A binder for this site on a bacterial NIPSNAP domain-containing protein faced a mixed chemical problem. Aromatic and aliphatic side chains lay among charged ones, across both helices and strands, so covering the nonpolar surface also meant accommodating polar groups that would otherwise be satisfied by water.

Target sequence: MIVEVRTYTTKPGLRGRFLDFFKDEAVPLQLSLGIEIVGPFIDMEDADVFVWLRVFPSPAERDKMKEALYEGEKWKNELEAIAMPMLERYEVVVADVPDWFVNEMAVTHHRSNML

Starting minibinder: SKEEEAKIAAQLKEIYGKADEGDTDEAIALLVKFLNENSVSLESAMIILMDMAFYGNKHLEKKGISTKKFNAEAAKIKEALRAKAKATGTDIYP

Here is the predicted structure of the unmutated complex.
């Protein structure tokens, strides 16, 4: 399982506007491609920072899904030009999740689905 | 350093200013020079490019001038940054 830990710093004062775009445009597009998203997590100390995660089953699925996203017409022709000017910087940690962590946390994730 | 940060900020202000004034050929030239002279991350280079493109497109659209040439030149720089990221294993997608 691959997790991308994504730390976004927006231009000053634009976090709220970026998060509206994220909710209304960026997340729905990624979900439509089968990409799992966790967050956003709002930085309590820096008003221009938030964190979010992307989760992929494997490195191969990550490459495939990211290509579908970033080479897709919606991103290339519309969303890139909206999103990028609102960002000051973005940082990505690409992390593997060890099997012992996934197996032990499976019960915790089960509990979060108390429908 | 503070001196290096101030120099970079001044260079970026000039790039964005030329784009915002509609001097888009000069903005492209200044951006290429900036990227050759400064060690910035590929992610930062992408943001700087997209910021310049935003200002230039806003001016050209307001004046009713075609954006096609400017956007084609910006796209060449974007492709070069993406190729460099791929060659170095760097993920530069937001």
């Amino acid at each position: 399982m691959i997790v991308e830990v994504r730390t976004y710093t927006t231009k000053p004062g634009l976090r709220g506007r970026f998060l509206d775009f994220f909710k209304d445009e960026a997340v729905p597009l990624q979900l439509s491609l089968g990409i799992e998203i966790v967050g956003p997590f709002i930085d309590m100390e820096d008003a221009d920072v938030f964190v979010w995660l992307r989760v992929f089953p494997s490195p191969a699925e990550r490459d495939k899904m990211k290509e579908a996203l970033y080479e897709g017409e919606k991103w290339k022709n519309e969303l890139e030009a909206i999103a990028m000017p609102m960002l000051e910087r973005y940082e990505v940690v690409v992390a593997d999740v060890p099997d012992w962590f996934v197996n032990e946390m499976a019960v915790t994730h089960h509990r979060s689905n108390m429908l | 350093s503070k001196e290096e940060e101030a120099k970079i900020a001044a260079q970026l202000k000039e790039i964005y200013g030329k784009a915002d004034e509609g001097d888009t050929d000069e903005a492209i030239a200044l951006l290429v020079k900036f990227l050759n002279e400064n060690s910035v991350s590929l992610e930062s280079a992408m943001i700087i490019l997209m910021d310049m493109a935003f200002y230039g497109n806003k001016h050209l659209e307001k004046k009713g001038i075609s954006t096609k040439k400017f956007n084609a030149e910006a796209a060449k720089i974007k492709e070069a940054l993406r190729a460099k990221a791929k060659a170095t294993g760097t993920d530069i997608y937001p």

All structures and binding effects here were computed, not measured, and could be mistaken.

In the starting model, the 94-residue binder laid helix 3 against a stretch of the target that included M84, P85, L87 and Y90. Helix 4 offered positive charges to target E80, and the C-terminal loop, residues 91 to 94, hydrogen-bonded through its backbone to target R6, Y70 and Y90. Each candidate was made from the best design so far, the parent sequence, and every mutation was in the binder.

According to the prediction, E43→R/I92→L/Y93→N made the binder better at holding the target. R43 still rested on target Y90 and added a salt bridge to target E91, which glutamate could not have formed. L92 and N93 kept their predecessors' contacts. Elsewhere, the backbone of binder P94 gained a hydrogen bond to target Y8, while binder I47 and D91 lost touch with target R89 and R62, respectively. No single mutation could be credited, and all three entered the parent sequence.

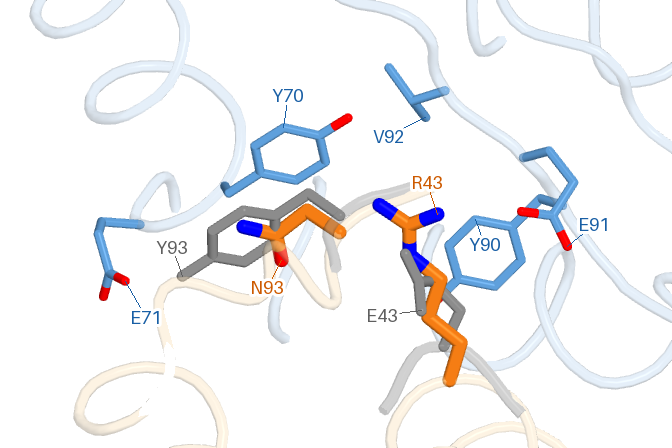
Y93→N and E43→R near target Y70, Y90 and E91, with old side chains in gray, new ones in orange and target residues in blue. The close-ups each come from a single predicted structure, whose polar contacts are dashed; some don't hold up in repeat predictions, and the text doesn't count them.

Within the binder, the R82→H change increased its predicted affinity for the target. R82 had paired with target E80 in the starting model, but by now it had no stable partner on the target, and histidine found none either. The contacts did not explain the gain. H82 was carried forward.

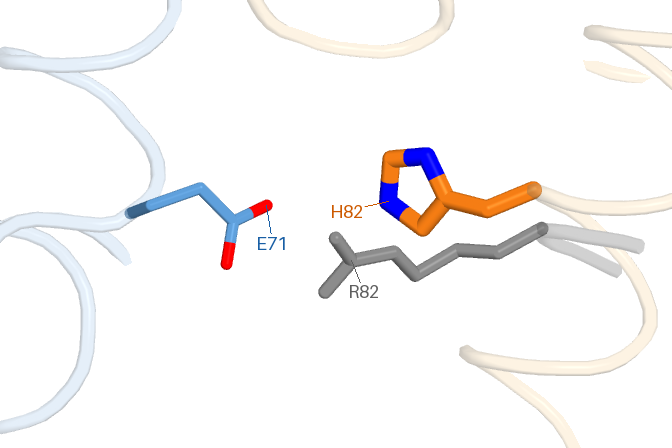
R82→H, shown with target E71.

Candidate M50→Y/L92→Y/P94→Y, assessed against the target, showed a large loss in computed affinity. In the parent sequence, M50 lay against target E80 and M84, the L92 backbone bonded to target Y90, and P94 nestled among target W75, M84 and Y90. The candidate could not be placed reliably. Three bulky rings may have crowded the interface, but their effects could not be separated.

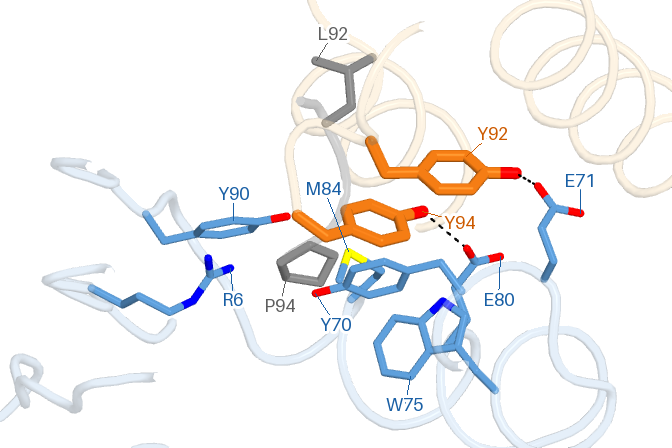
P94→Y and L92→Y among target residues including R6, Y70, W75, M84 and Y90.

Versus the parent sequence, N93→K was predicted to bind far worse. Asparagine had leaned on target Y70 while its backbone bonded to target R6, and with lysine no dependable binding arrangement emerged. A positive charge may have been unwelcome so close to target R6 and K66.

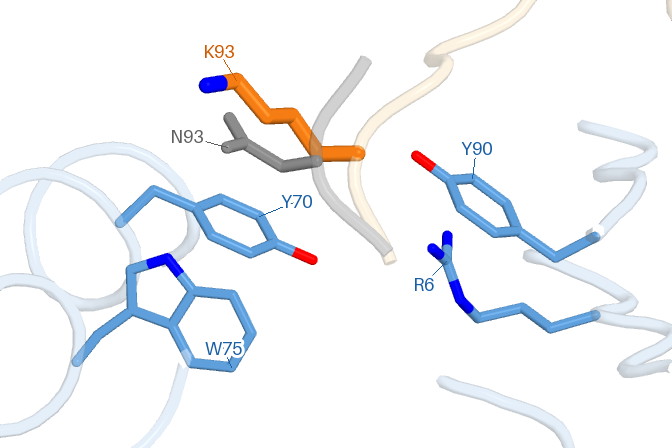
N93→K beside target R6, Y70, W75 and Y90.

After P94→K, the binder was expected to bind much more loosely. Besides its nonpolar packing, proline had presented the end of the backbone for hydrogen bonds to target R6, Y8 and Y70. The model left the lysine candidate's position uncertain. A long, flexible, charged side chain was plausibly a poor substitute for a compact ring that also restrained the backbone.

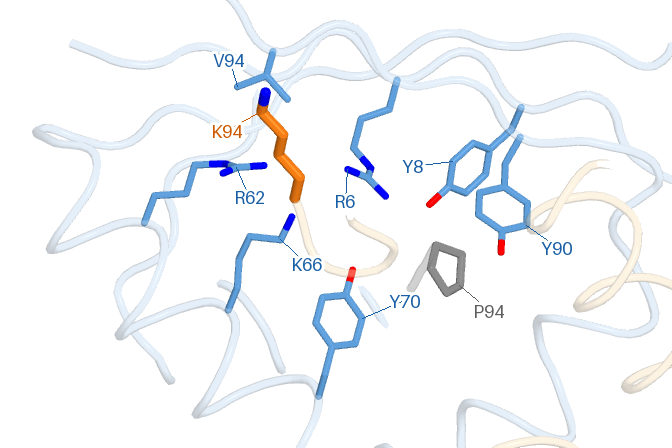
P94→K laid onto the parent sequence's pose, near target R6, Y8, K66, Y70 and Y90.

With N93→D, the modelled complex seemed more loosely bound. Aspartate preserved the contacts with target R6 and Y70 and added packing and a salt bridge with target K66. Binder D91 regained its bridge to target R62 but also came near the like charge of target E4. That repulsion, or the cost of stripping water from another carboxylate, may have outweighed the new pairings. The parent sequence kept N93.

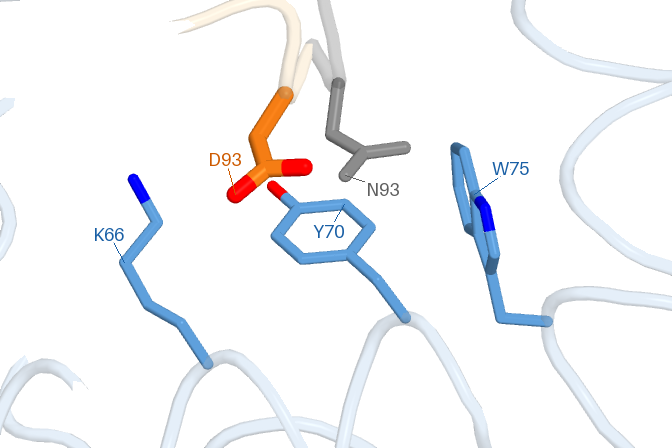
N93→D with target K66, Y70 and W75.

By the prediction, R43→K left the binder about as good at holding the target as before. In the parent sequence, R43 now touched only target Y90, its earlier salt bridge no longer evident. Lysine kept that packing and added a hydrogen bond to the Y90 backbone. The two long, basic side chains appeared interchangeable, and R43 stayed.

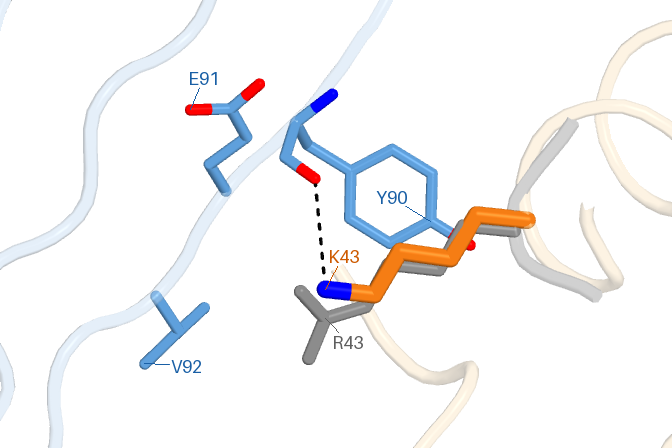
R43→K alongside target Y90, E91 and V92.

The V40→I change did not appreciably alter the binder's computed affinity. Neither residue at this loop position made lasting contact with the target, so the extra carbon presumably had nothing there to cover. V40 was retained.

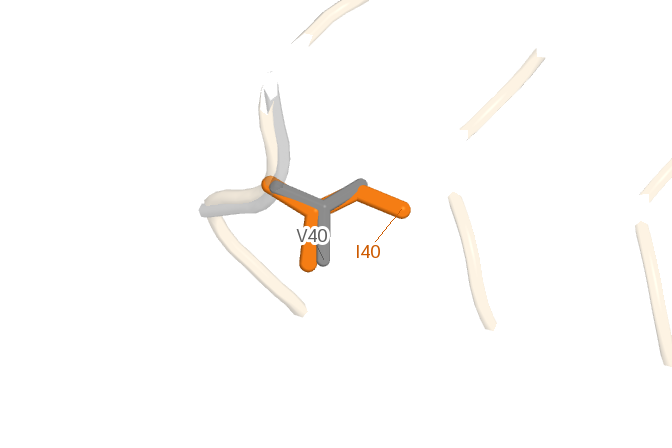
V40→I, with no target residue near enough to be drawn.

For candidate M46→H/D51→Q/N93→F, the prediction was a large loss in affinity. On helix 3, H46 still met target M84 and added a hydrogen bond to target E80, while Q51 traded the salt bridge with target K11 for contact with target P85. F93 kept the old loop contacts and reached target K66, and binder D91 again approached target E4. The missing salt bridge was a reasonable suspect, but D51→Q was never tested alone.

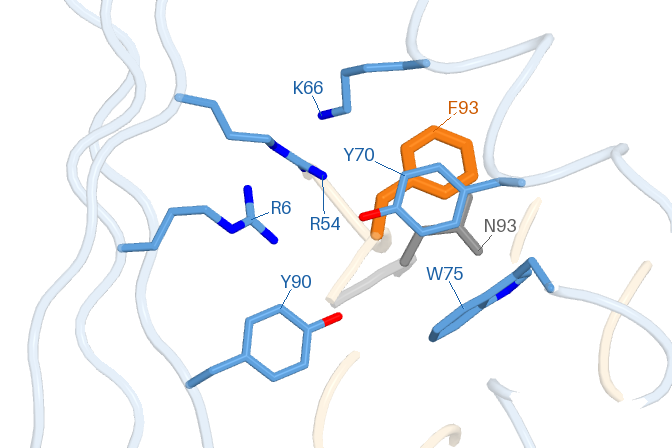
N93→F among target R6, R54, K66, Y70, W75 and Y90.

Compared with the parent sequence, F54→I/D91→L/L92→A bound far worse in the model. The mutations removed the aromatic ring that covered target P85 and the charge that paired with target K66, and they shortened the residue whose backbone bonded to target Y90. With no trustworthy structure for the candidate, the loss could not be apportioned.

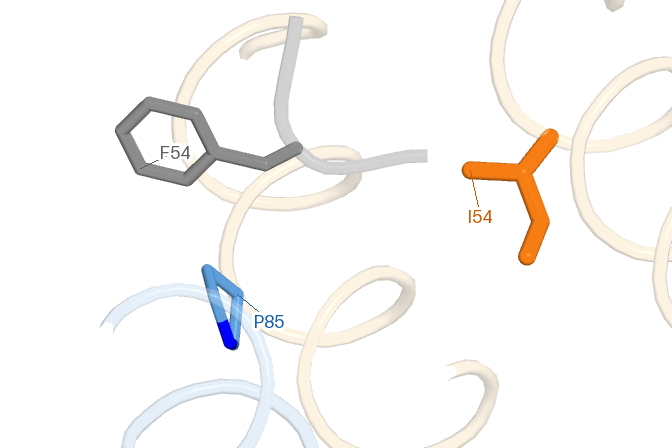
F54→I superimposed on the parent sequence's pose, next to target P85.

After M50→F, the binder was expected to bind more tightly. From helix 3, phenylalanine maintained methionine's contacts with target E80 and M84 and extended them to A81. A broad, rigid, nonpolar ring probably covered this helical surface more fully than a flexible chain could. F50 joined the parent sequence. The result also cautioned against blaming ring size at position 50 for the earlier loss with three tyrosines.

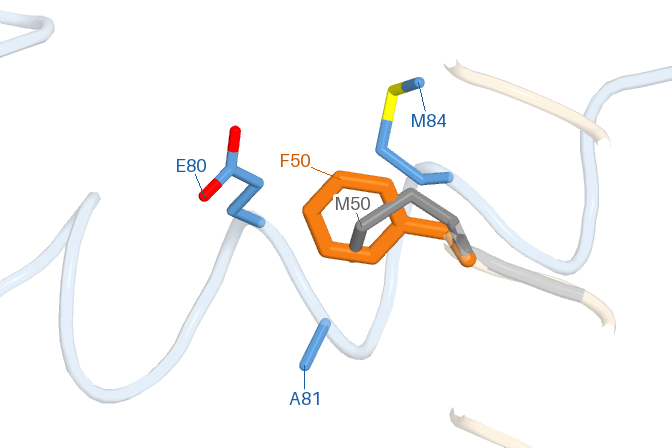
M50→F against target E80, A81 and M84.

With L92→Q, the predicted complex seemed much more loosely bound. Leucine's only steady link to the target had been a backbone hydrogen bond to Y90, which glutamine could in principle also make, yet the candidate had no well-defined placement. The contacts did not account for this, although a nonpolar side chain may have helped to shape the loop.

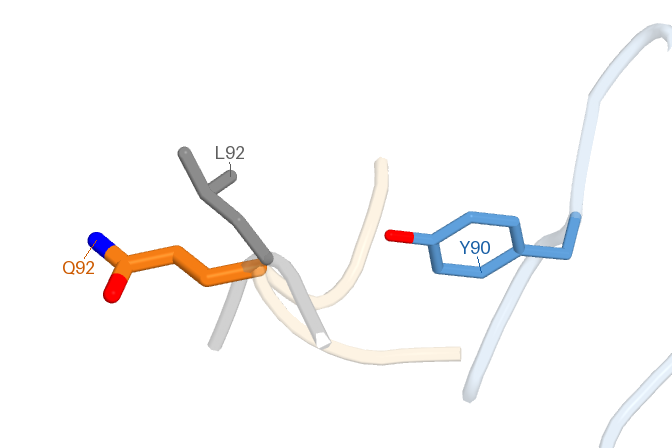
L92→Q near target Y90.

According to the calculation, K78→N made the binder far worse at holding the target. Lysine had reached from helix 4 to form a salt bridge with target E80. Asparagine, shorter and neutral, could not supply that pairing, which may be why the model no longer settled on a bound arrangement.

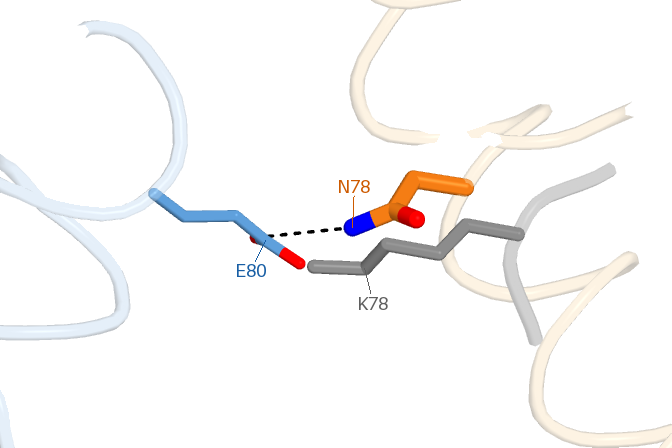
K78→N opposite target E80.

At the binder's C terminus, the P94→Y change sharply decreased predicted affinity. Tyrosine kept the backbone hydrogen bonds to target R6 and Y70 and lay against target Y8, F18, A26 and W75. However, it gave up the hydrogen bond to target Y8 and the packing with target M84 and Y90. Reaching new nonpolar surface apparently did not repay the loss of proline's fit and rigidity.

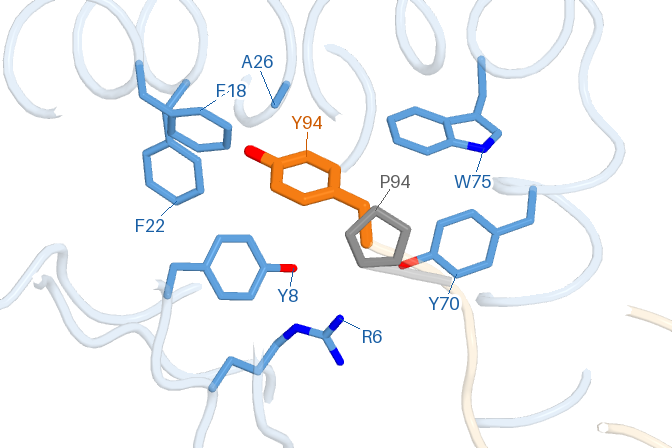
P94→Y among target residues including R6, Y8, F18, A26, Y70 and W75.

Candidate M46→L/N93→M/P94→N, modelled against the target, showed a large loss in affinity. M46 had touched target M84, and N93 and P94 had held the loop against target R6 and Y70. The new contacts were too uncertain to interpret. Removal of the proline could have sufficed, given the single mutations at that position, but the other two changes may have contributed.

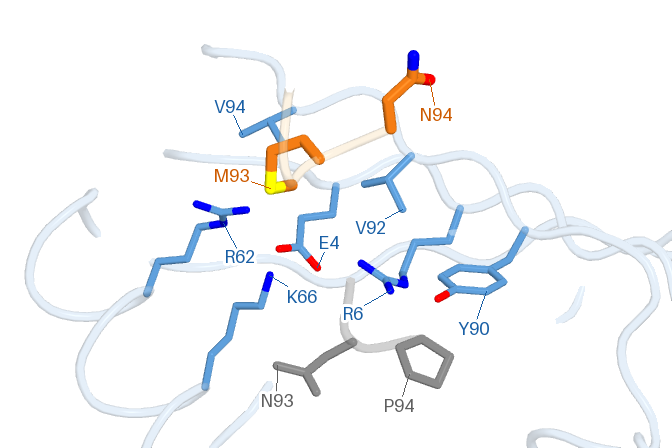
P94→N and N93→M laid onto the parent sequence's pose, near target E4, R6, R62, K66 and Y90.

Relative to the parent sequence, D91→P was computed to bind far worse. The salt bridge to target K66 disappeared, and proline made no lasting contact in its place. The binder also shifted on the target, and its N93 lost the backbone hydrogen bond to target R6. Either the missing charge or proline's restricted backbone angles could have displaced the loop.

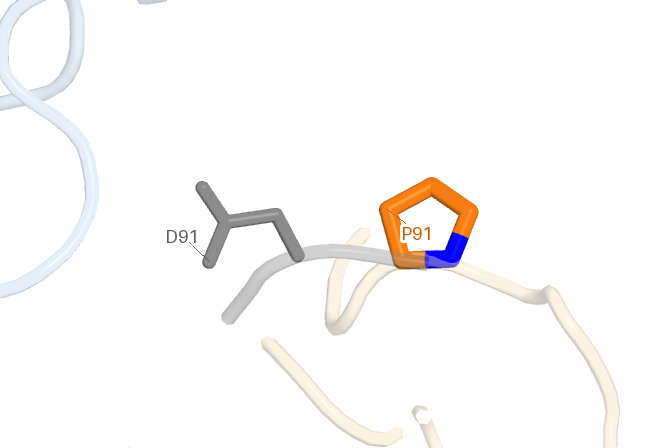
D91→P with the earlier binder laid onto the new pose and no target residue close enough to be drawn.

After K78→Y, the binder was predicted to hold on much more loosely. The charged partner for target E80 was gone, and the binder could not be positioned with confidence. Since a small neutral residue and a large one had both fared poorly here, positive charge was the likeliest requirement. K78 remained.

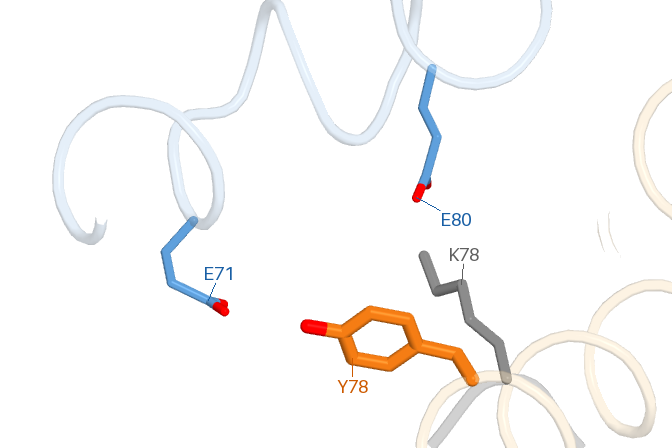
K78→Y superimposed on the parent sequence's pose, with target E71 and E80.

The best design overall carried E43→R/M50→F/R82→H/I92→L/Y93→N. It was predicted to bind far better than the starting design, and its interface was modelled with confidence.

Final sequence: SKEEEAKIAAQLKEIYGKADEGDTDEAIALLVKFLNENSVSLRSAMIILFDMAFYGNKHLEKKGISTKKFNAEAAKIKEALHAKAKATGTDLNP

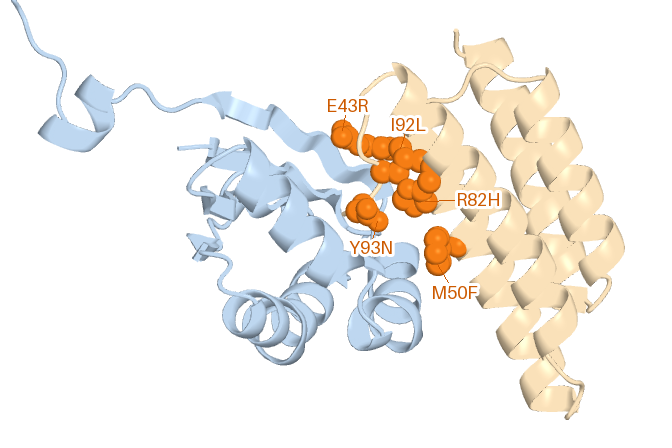
The whole final complex, with the target in pale blue, the binder in pale orange and the side chains that differ from the start as orange spheres.

The predictions favored a binder with a nonpolar helical face bordered by complementary charges. Binder M46, I47, F50 and F54 covered target A81, M84, P85, L87 and Y90, with phenylalanine preferred to methionine at position 50. Arginine or lysine served equally at position 43, against target Y90. Binder K78, D91 and D51 paired with target E80, K66 and K11, respectively. The case for keeping the charge was clearest at 78 and least direct at 51. Histidine was preferred to arginine at 82 for no visible reason.

In the terminal loop, the predictions favored side chains that left the backbone bonded to target R6, Y8, Y70 and Y90: nonpolar leucine at 92, neutral asparagine at 93 and proline at 94. They disfavored proline at 91, glutamine at 92, a charge of either sign at 93 and every replacement tried at 94, even when the newcomer made contacts of its own.